# Nanobody design review: an anti-sigma factor antagonist

The target was the anti-sigma factor antagonist of a Solirubrobacterales bacterium.

Target sequence: MQSNFAVETHITGGVVRLALSGELDLVSTPALERAMDELTPEVELIIIDLRAVEFMDSTGLHGVLRAQQRAHDSSQRFALIRGGDQVQRLFELTGVAEGLTIVDSPGELVEAHGTSWRQAETET

Starting nanobody, numbered sequentially along the chain: QVQLQESGGGLVQPGGSLRLSCAASGDISGIDILGWYRQSPGKQRELVATITSAGSTYHVYSVKGRFTISRENAKNAWYLQMNSLKPEDTGVYYCHALDRSLRKSWGQGTQVTVSS

This is the structural model for those sequences.
């Protein structure tokens, strides 16, 4: 194992959290895509956890956007746990954040026991 | 620094097509990602499509399959081919470039109006 990039898959009911760590770029983005390939249609919510991502370039950004599109095509909900400043600056400067559900912590995403997400439900 | 200039906007009937162009000048070798954005009256500017220096493309769902972002390296130009246009596509379209130092540049915008 040379790369410091990793994907850890955490499954609870219909919720899958892909915890990314290290650098998401041209070399490592295929690992994210492979993790997405392994998810079943029964998954109801896919969470990409960016908290341990140390760096993301434009290729990594498009990898995340493709993951969102795949989830949408499969009628699966999709959310991100916000990354550090470098990652979030890339999202802000490209304007992609408006099309993504980004939360500050896992506690803002309700587990797949049918409970509505608290922060996502306070849009009134 | 990069200067961007859009062109190709106009009035078109629903179902029609337009091709927008974004010409870049200045220090263009550093552009890492370029995007097309649009702003309808009274609304926020929203992303339409992006293309990276490596040629990877992304289109938002409302335009996927109808719009295609592309690049012509020989002319330092980017395009947005817009097919099957709908009235909700009406707005001012802007190109935006982000370089590898995260410096951003906006064009001045070009009006697209889709009406019957």
């Amino acid at each position: 194992m040379q790369s410091n990039f990793a994907v850890e898959t955490h499954i609870t009911g219909g919720v899958v959290r892909l915890a990314l760590s290290g650098e998401l770029d041209l070399v490592s983005t295929p690992a994210l895509e492979r993790a997405m390939d392994e998810l079943t249609p029964e998954v109801e919510l896919i969470i990409i956890d960016l908290r341990a991502v140390e760096f993301m370039d434009s290729t990594g950004l498009h990898g995340v956007l493709r993951a969102q599109q795949r989830a949408h095509d499969s009628s699966q909900r999709f959310a991100l746990i916000r990354g550090g400043d470098q990652v979030q600056r890339l999202f802000e400067l490209t304007g992609v954040a408006e099309g993504l559900t980004i939360v500050d912590s896992p506690g803002e995403l309700v587990e797949a026991h049918g409970t509505s997400w608290r922060q996502a439900e306070t849009e009134t | 620094q990069v200067q961007l200039q859009e062109s190709g906007g106009g009035l078109v009937q629903p179902g029609g097509s337009l091709r927008l162009s974004c010409a870049a000048s200045g220090d263009i070798s550093g552009i890492d990602i370029l995007g097309w954005y649009r702003q309808s009256p009274g609304k926020q500017r929203e992303l339409v499509a992006t293309i990276t220096s490596a040629g990877s493309t992304y289109h938002v769902y409302s335009v996927k399959g109808r719009f295609t972002i592309s690049r012509e390296n020989a002319k330092n130009a980017w395009y947005l081919q817009m097919n099957s246009l709908k009235p909700e596509d009406t707005g001012v379209y802007y190109c935006h470039a982000l370089d590898r130092s995260l410096r951003k540049s906006w064009g001045q915008g070009t009006q697209v109006t889709v009406s019957s």

All structures, and all gains or losses in binding, were computed rather than measured.

## 1. D32S/I33T

In the binder's CDR1, Asp32 hydrogen-bonded to target Ser58, and Ile33 rested against the same serine. With D32S/I33T, predicted binding weakened sharply, and the starting nanobody remained the parent. The design could not be placed reliably on the target. Shortening both side chains may have loosened the hold on Ser58.

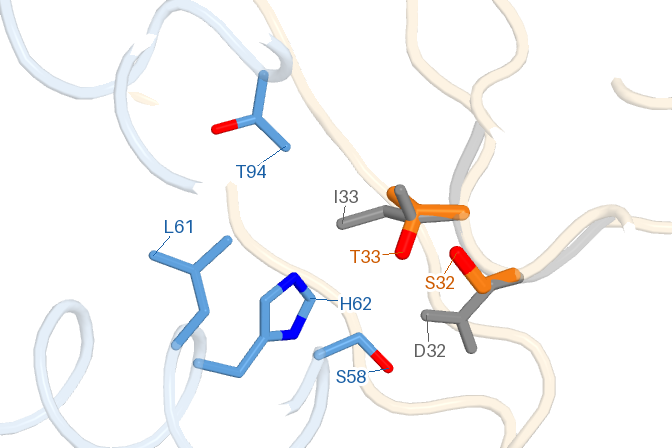
D32S/I33T laid onto the parent's pose, with old side chains gray, new ones orange, and target Ser58, Leu61, His62 and Thr94 blue. In every panel, a dashed line is a polar contact in that particular model; the text goes by what most predictions agree on, which may be fewer bonds.

## 2. T57K/Y58N

In CDR2, Thr57 only grazed target His62, while Tyr58 lay across target His62, Leu65 and Gln69. T57K/Y58N is worth a look, because it severely impaired predicted binding. No dependable pose emerged. Asparagine probably could not cover the helix as a ring did, although the lysine may also have contributed.

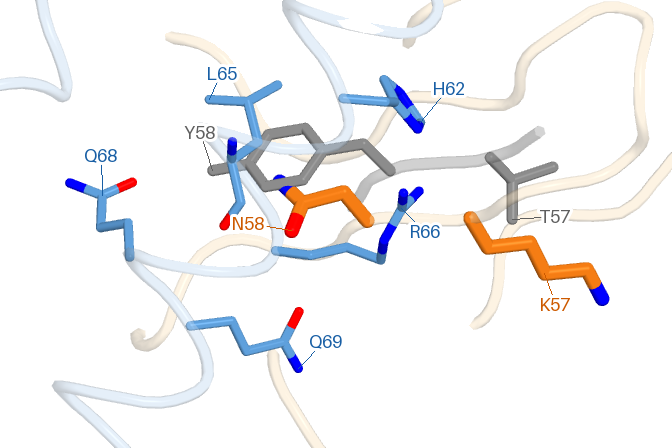
T57K/Y58N beside target His62, Leu65, Arg66 and Gln69.

## 3. Y58R

This time binder Tyr58, in contact with target His62, Leu65 and Gln69, was replaced alone. The Y58R design was predicted to bind far less avidly than the parent. Its placement was uncertain, but a flexible, charged side chain seemed a poor substitute for a ring over hydrophobic Leu65, especially near the target's Arg66.

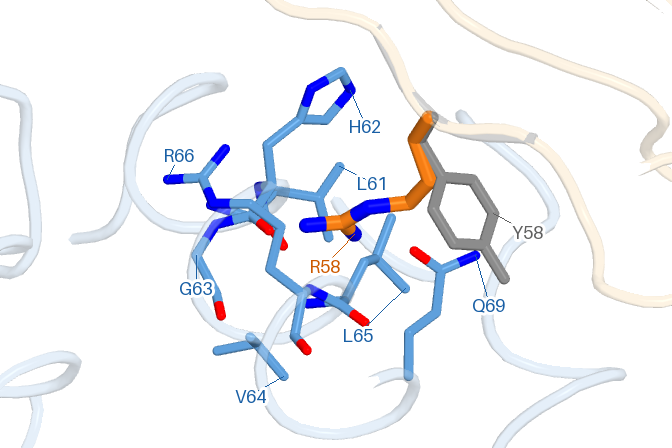
Y58R laid onto the parent's pose, near target His62, Leu65, Arg66 and Gln69.

## 4. Y58V/L102V

Valine replaced both binder Tyr58, on the target's Leu65 helix, and CDR3 Leu102, which leaned on target Arg89 and Leu93. The Y58V/L102V design was expected to bind much less tightly than the parent. It gave no trustworthy complex. Valine is hydrophobic but short, and may have failed to reach either patch.

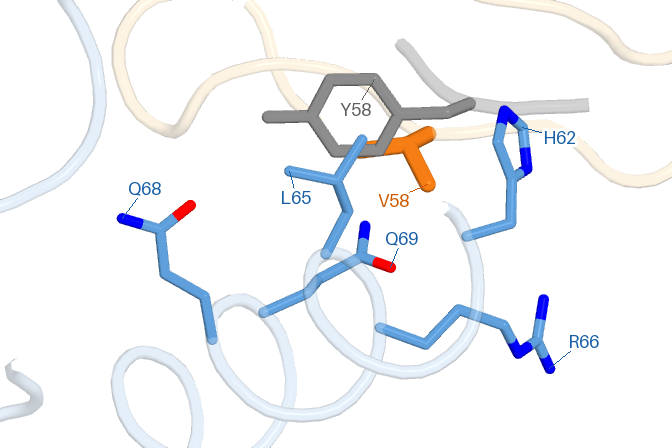
Y58V with target His62, Leu65, Arg66 and Gln69.

## 5. Y58F/K104Q

Binder Tyr58 covered target His62, Leu65 and Gln69, whereas CDR3 Lys104 merely brushed target Leu93. The computed call on Y58F/K104Q was better, and this design became the parent.

Phe58 kept the ring's contacts, so the hydroxyl appeared dispensable. Gln104 stayed as peripheral as the lysine had been. The contacts did not explain the gain or show which replacement produced it.

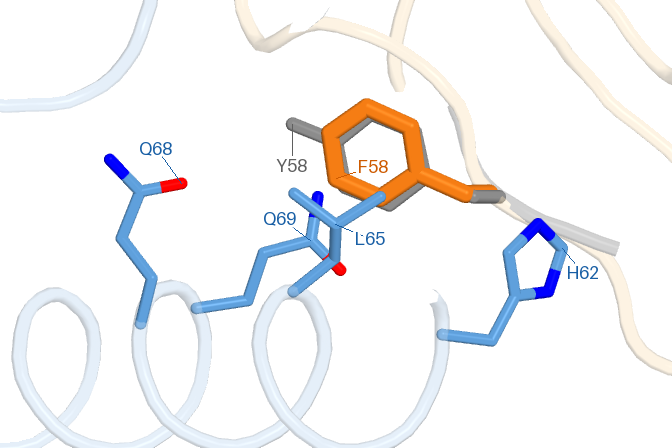
Y58F with target His62, Leu65, Gln68 and Gln69.

## 6. S56G

CDR2 Ser56 sat against target His62 and hydrogen-bonded to it and to target Arg66, with its backbone also bonding to His62. With S56G, predicted binding held steady, and the parent was kept. Glycine retained only a glancing contact with His62. The serine's bonds may have added little net benefit, as often happens where water can supply the same partners.

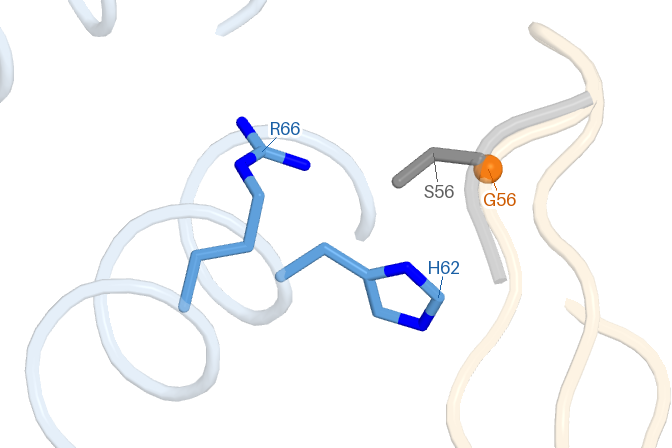
S56G next to target His62 and Arg66.

## 7. F58N/L102A

Binder Phe58 spanned target His62, Leu65 and Gln69, and binder Leu102 met target Arg89 and Leu93. F58N/L102A was notable for greatly impairing modelled binding.

Asn58 no longer reached Gln69, and Ala102 only skimmed Leu93. The backbone of binder Asp32 also lost its bond to target Ser58. Reduced nonpolar coverage at both sites was a plausible cause.

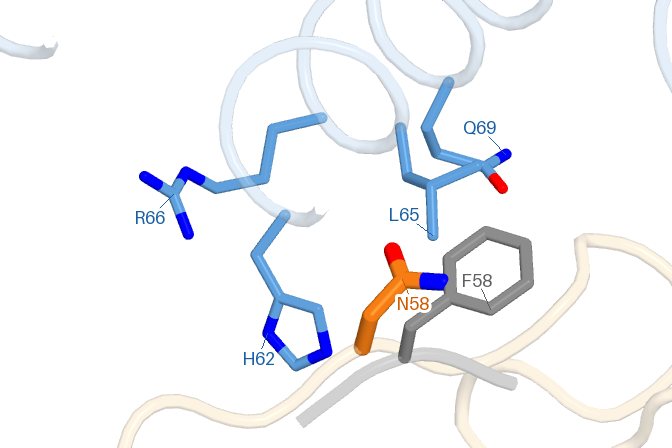
F58N facing target His62, Leu65, Arg66 and Gln69.

## 8. F58I/H59Q

Binder Phe58 lay over target His62, Leu65 and Gln69, and its neighbour His59 bonded to Gln69 through the backbone. The F58I/H59Q design was likely, by computation, to bind far less avidly than the parent.

Gln59 preserved the backbone bond, while Ile58 traded Gln69 for target Arg66. Other contacts shifted too: binder Leu98 moved from target Leu93 to Thr94, and binder Thr52 left target Ser58. A branched side chain in place of the ring may have reseated the whole nanobody.

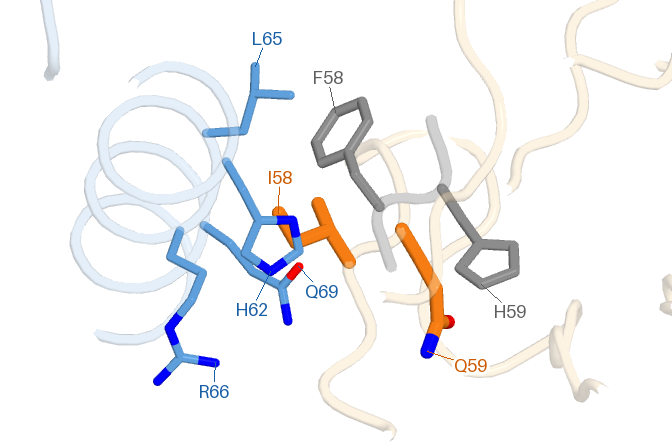
F58I/H59Q with target His62, Leu65, Arg66 and Gln69.

## 9. S56M/L102G

Binder Ser56 bonded to target His62 and Arg66, and binder Leu102 rested on target Arg89 and Leu93. The S56M/L102G design was expected to bind much less tightly than the parent.

Met56 touched target Thr59 and His62 without the hydrogen bonds, and binder Phe58 lost contact with His62. Gly102 scarcely reached the leucine's partners. Crowding in CDR2, the missing leucine or both could have been responsible.

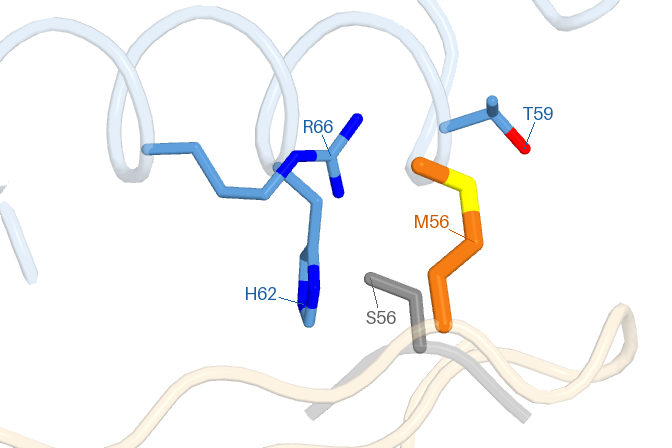
S56M near target Thr59, His62 and Arg66.

## 10. I33V/F58L

Binder Ile33 touched target Ser58 and Thr94, while binder Phe58 covered target His62, Leu65 and Gln69. With I33V/F58L, predicted binding fell steeply. No reliable pose was found. Both replacements kept their hydrophobic character, which suggested that size and shape mattered at one or both sites.

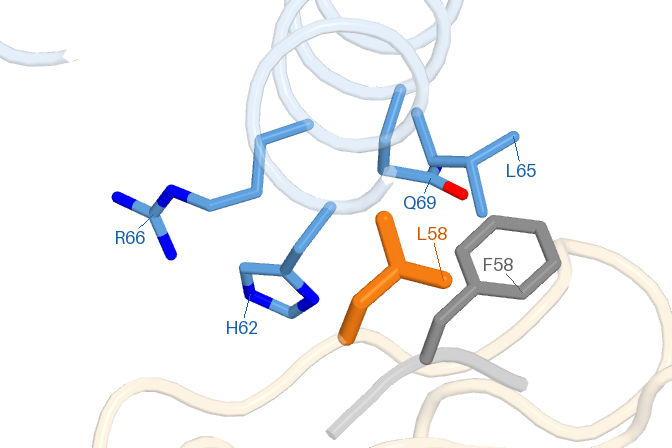
F58L beside target His62, Leu65, Arg66 and Gln69.

## 11. D32V/S56D

Binder Asp32 held target Ser58 through side-chain and backbone hydrogen bonds, and binder Ser56 bonded to target His62 and Arg66. D32V/S56D deserves attention because it heavily impaired predicted binding.

Asp56 kept the backbone bond to His62 and formed a salt bridge with Arg66, but Val32 hardly met Ser58. The new charge pair apparently could not offset the lost CDR1 bonds, or carried a cost of its own in shedding water.

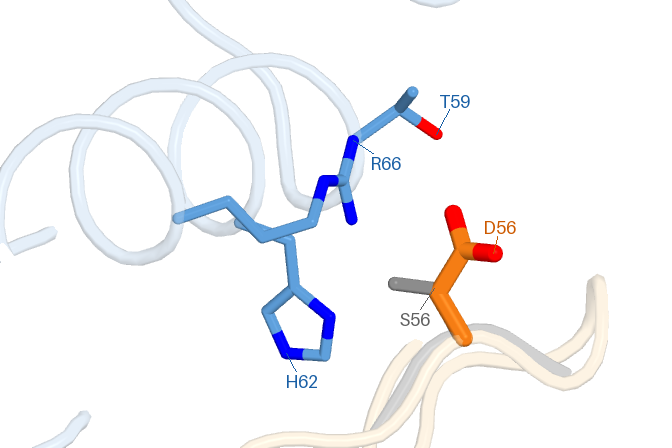
S56D with target Thr59, His62 and Arg66.

## 12. G30S

CDR1 Gly30 had no lasting contact with the target. The G30S design was predicted to bind more avidly than the parent, and took its place.

Ser30 made no steady contact either, though CDR3 Arg100 now lay against target Phe55. Serine restricts the backbone more than glycine and may have steadied CDR1, but the contacts did not establish a mechanism.

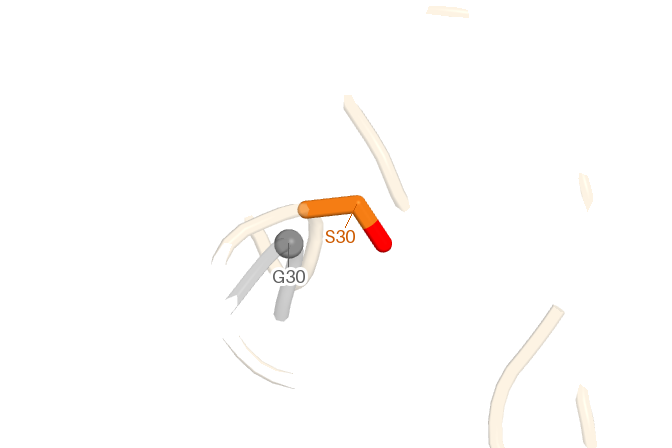
G30S, with no target residue close enough to be drawn.

## 13. F58Y

This replacement restored tyrosine at binder Phe58, over target His62, Leu65 and Gln69. The F58Y design was expected to bind about as well as the parent, which was retained.

Tyr58 contacted His62 and Leu65, while binder Tyr61 picked up Gln69 and binder Arg100 reached target Asp57. Either ring seemed adequate, hinting that K104Q had contributed in design 5, although it was never tested alone.

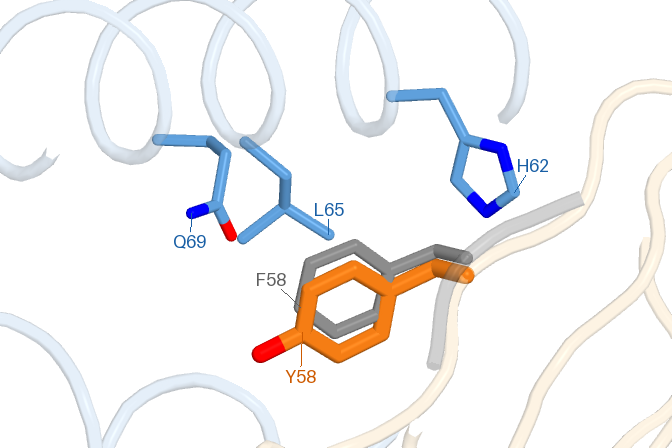
F58Y with target His62, Leu65 and Gln69.

## 14. T52I/F58Y

CDR2 Thr52 sat against target Ser58 and His62, and binder Phe58 against target His62, Leu65 and Gln69. For T52I/F58Y the predicted call was better, and both replacements passed into the new parent.

Ile52 kept the threonine's partners, and Tyr58 rested on Leu65 and Gln69. Binder Ile33 gained contact with target Thr94, and framework Lys64 formed a salt bridge with target Asp73. Binder Thr50 lost its bond to His62, and binder Asp32 kept only its side-chain bond to Ser58. Since F58Y alone had been neutral, T52I probably drove the gain, perhaps by laying more nonpolar surface against the helix.

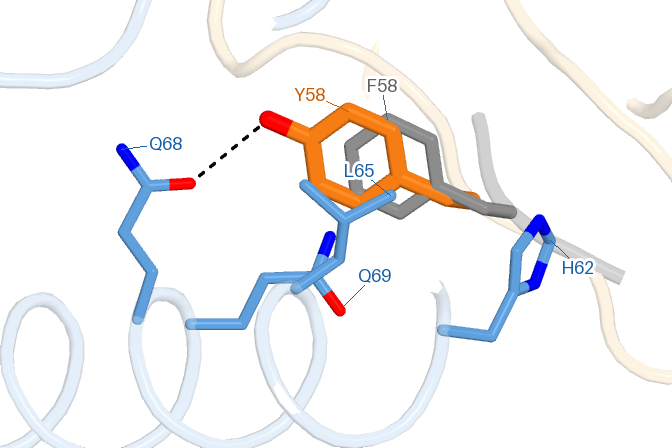
F58Y with target His62, Leu65, Gln68 and Gln69.

## 15. D32Y/S56W

Large aromatics replaced binder Asp32, bonded to target Ser58, and binder Ser56, bonded to target His62 and Arg66. With D32Y/S56W, computed binding weakened drastically. The design found no convincing placement. One or both sites may have lacked room for a ring.

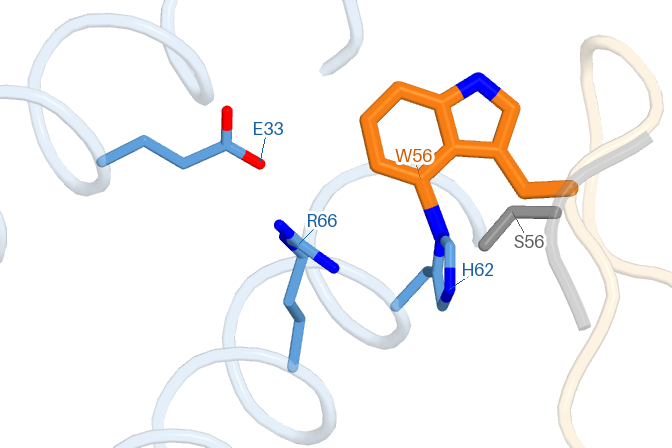
S56W near target Glu33, His62 and Arg66.

## 16. I33Y/I52L

Binder Ile33 bridged target Ser58 and Thr94, and binder Ile52 met target Ser58 and His62. I33Y/I52L is worth noting because it impaired predicted binding, though less severely than design 15.

Tyr33 kept only Thr94, while Leu52 added target Thr59. Binder Thr50 regained its bond to His62, but in CDR3 Leu98 lost target Leu93 and Leu102 lost target Arg89. The bulkier tyrosine may have nudged that loop away, although the two replacements were not separated.

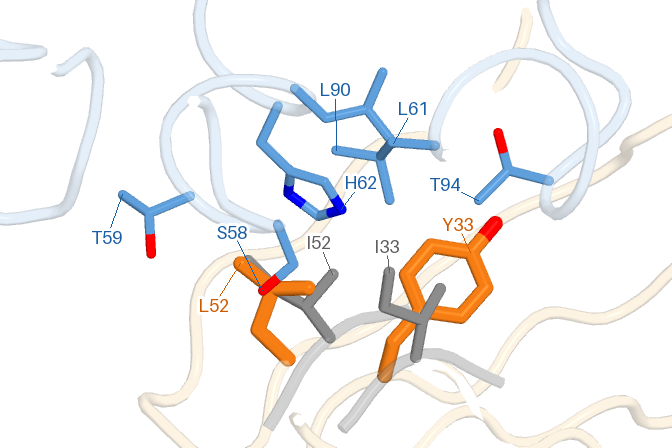
I33Y/I52L among target Ser58, Thr59, His62 and Thr94.

## 17. S56R/L98I

Binder Ser56 bonded to target His62 and Arg66, and CDR3 Leu98 touched target Leu93. The S56R/L98I design was modelled as binding far less avidly than the parent.

Arg56 stayed against His62 and formed a salt bridge with target Glu33, but lost the serine's hydrogen bonds. Ile98 touched target Leu93 and Thr94. These contacts did not readily explain so large a drop, though a long, positive side chain near Arg66 was one possible cause.

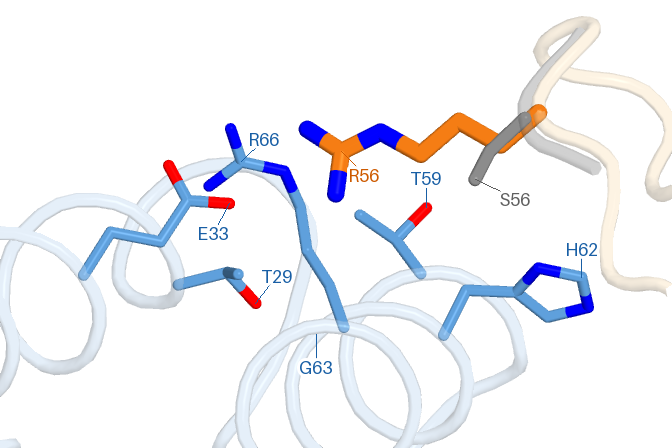
S56R with target Glu33, Thr59, His62 and Arg66.

## 18. S56R/L102F

Binder Ser56, the partner of target His62 and Arg66, was replaced along with binder Leu102, which nestled among target Arg89, Leu90 and Leu93. The S56R/L102F design was expected to bind much less tightly than the parent.

Here Arg56 lay close to the like charge of Arg66. Phe102 kept only Leu90, while binder Gln104 settled against Leu93. Repulsion and a poorly fitting ring may both have contributed.

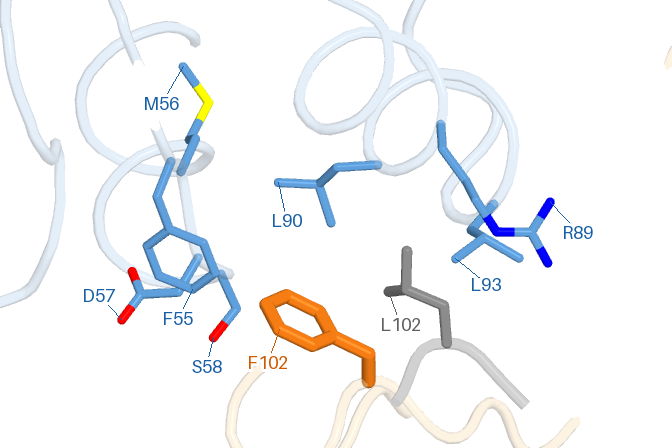
L102F near target Phe55, Arg89, Leu90 and Leu93.

## 19. I33E

Binder Ile33 lay against target Ser58 and Thr94. The computed call on I33E was far worse, and the parent stood. No pose could be assigned with confidence. Glutamate probably brought an unpaired charge into a largely nonpolar site near target Leu61 and Leu90.

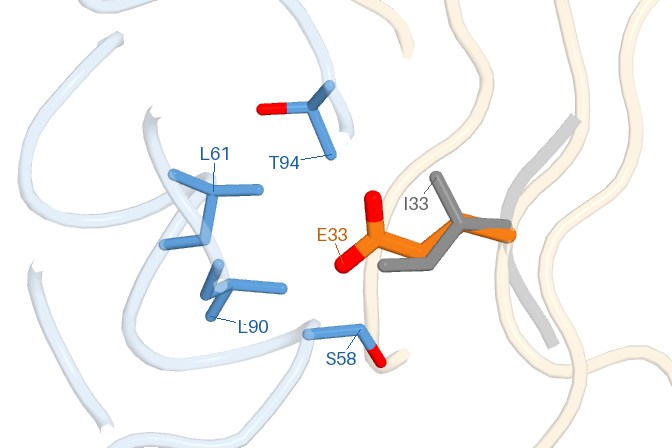
I33E laid onto the parent's pose, with target Ser58, Leu61, Leu90 and Thr94.

## The best design

Design 14 was the best overall, with a confidently modelled interface and far better predicted binding than the start. It carried G30S/T52I/K104Q, position 58 having returned to tyrosine.

Final sequence: QVQLQESGGGLVQPGGSLRLSCAASGDISSIDILGWYRQSPGKQRELVATIISAGSTYHVYSVKGRFTISRENAKNAWYLQMNSLKPEDTGVYYCHALDRSLRQSWGQGTQVTVSS

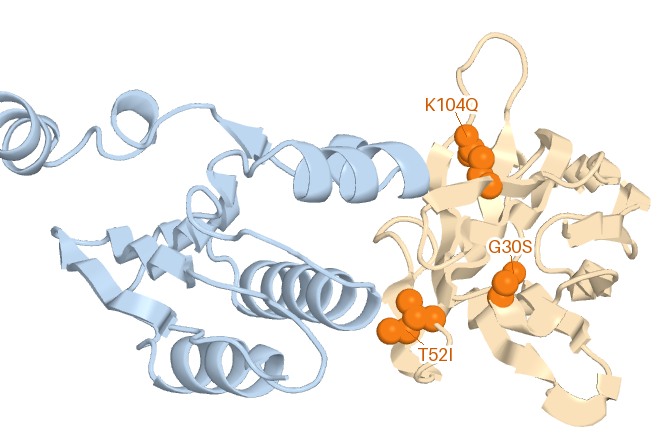
The final complex, with the target pale blue, the binder pale orange and the G30S/T52I/K104Q side chains as orange spheres.

## What this target wants from a binder

The predictions favored covering two helical stretches of the target, Ser58 to Asp73 and Arg89 to Thr94. On the first, they favored tyrosine or phenylalanine at binder position 58, over target Leu65, and probably isoleucine at binder position 52. Hydrophobic Ile33 of the binder linked the two stretches, and its neighbour Asp32 hydrogen-bonded to target Ser58. On the second, the best designs kept binder Leu98 and Leu102 against target Leu93. Away from the main contacts, the predictions favored binder Ser30 and possibly Gln104. Framework Tyr37, Leu47, Tyr61 and Lys64 also contacted the target but were never varied.

The predictions disfavored arginine at binder position 58 and glutamate at 33, each tested alone. Other non-aromatic residues at 58, bulky or charged residues at 56 (where serine or glycine sufficed), and replacements of Asp32, Leu98 or Leu102 also fared badly, but were tried only in pairs, so those cautions are less certain. A new salt bridge was not by itself a sign of better predicted binding.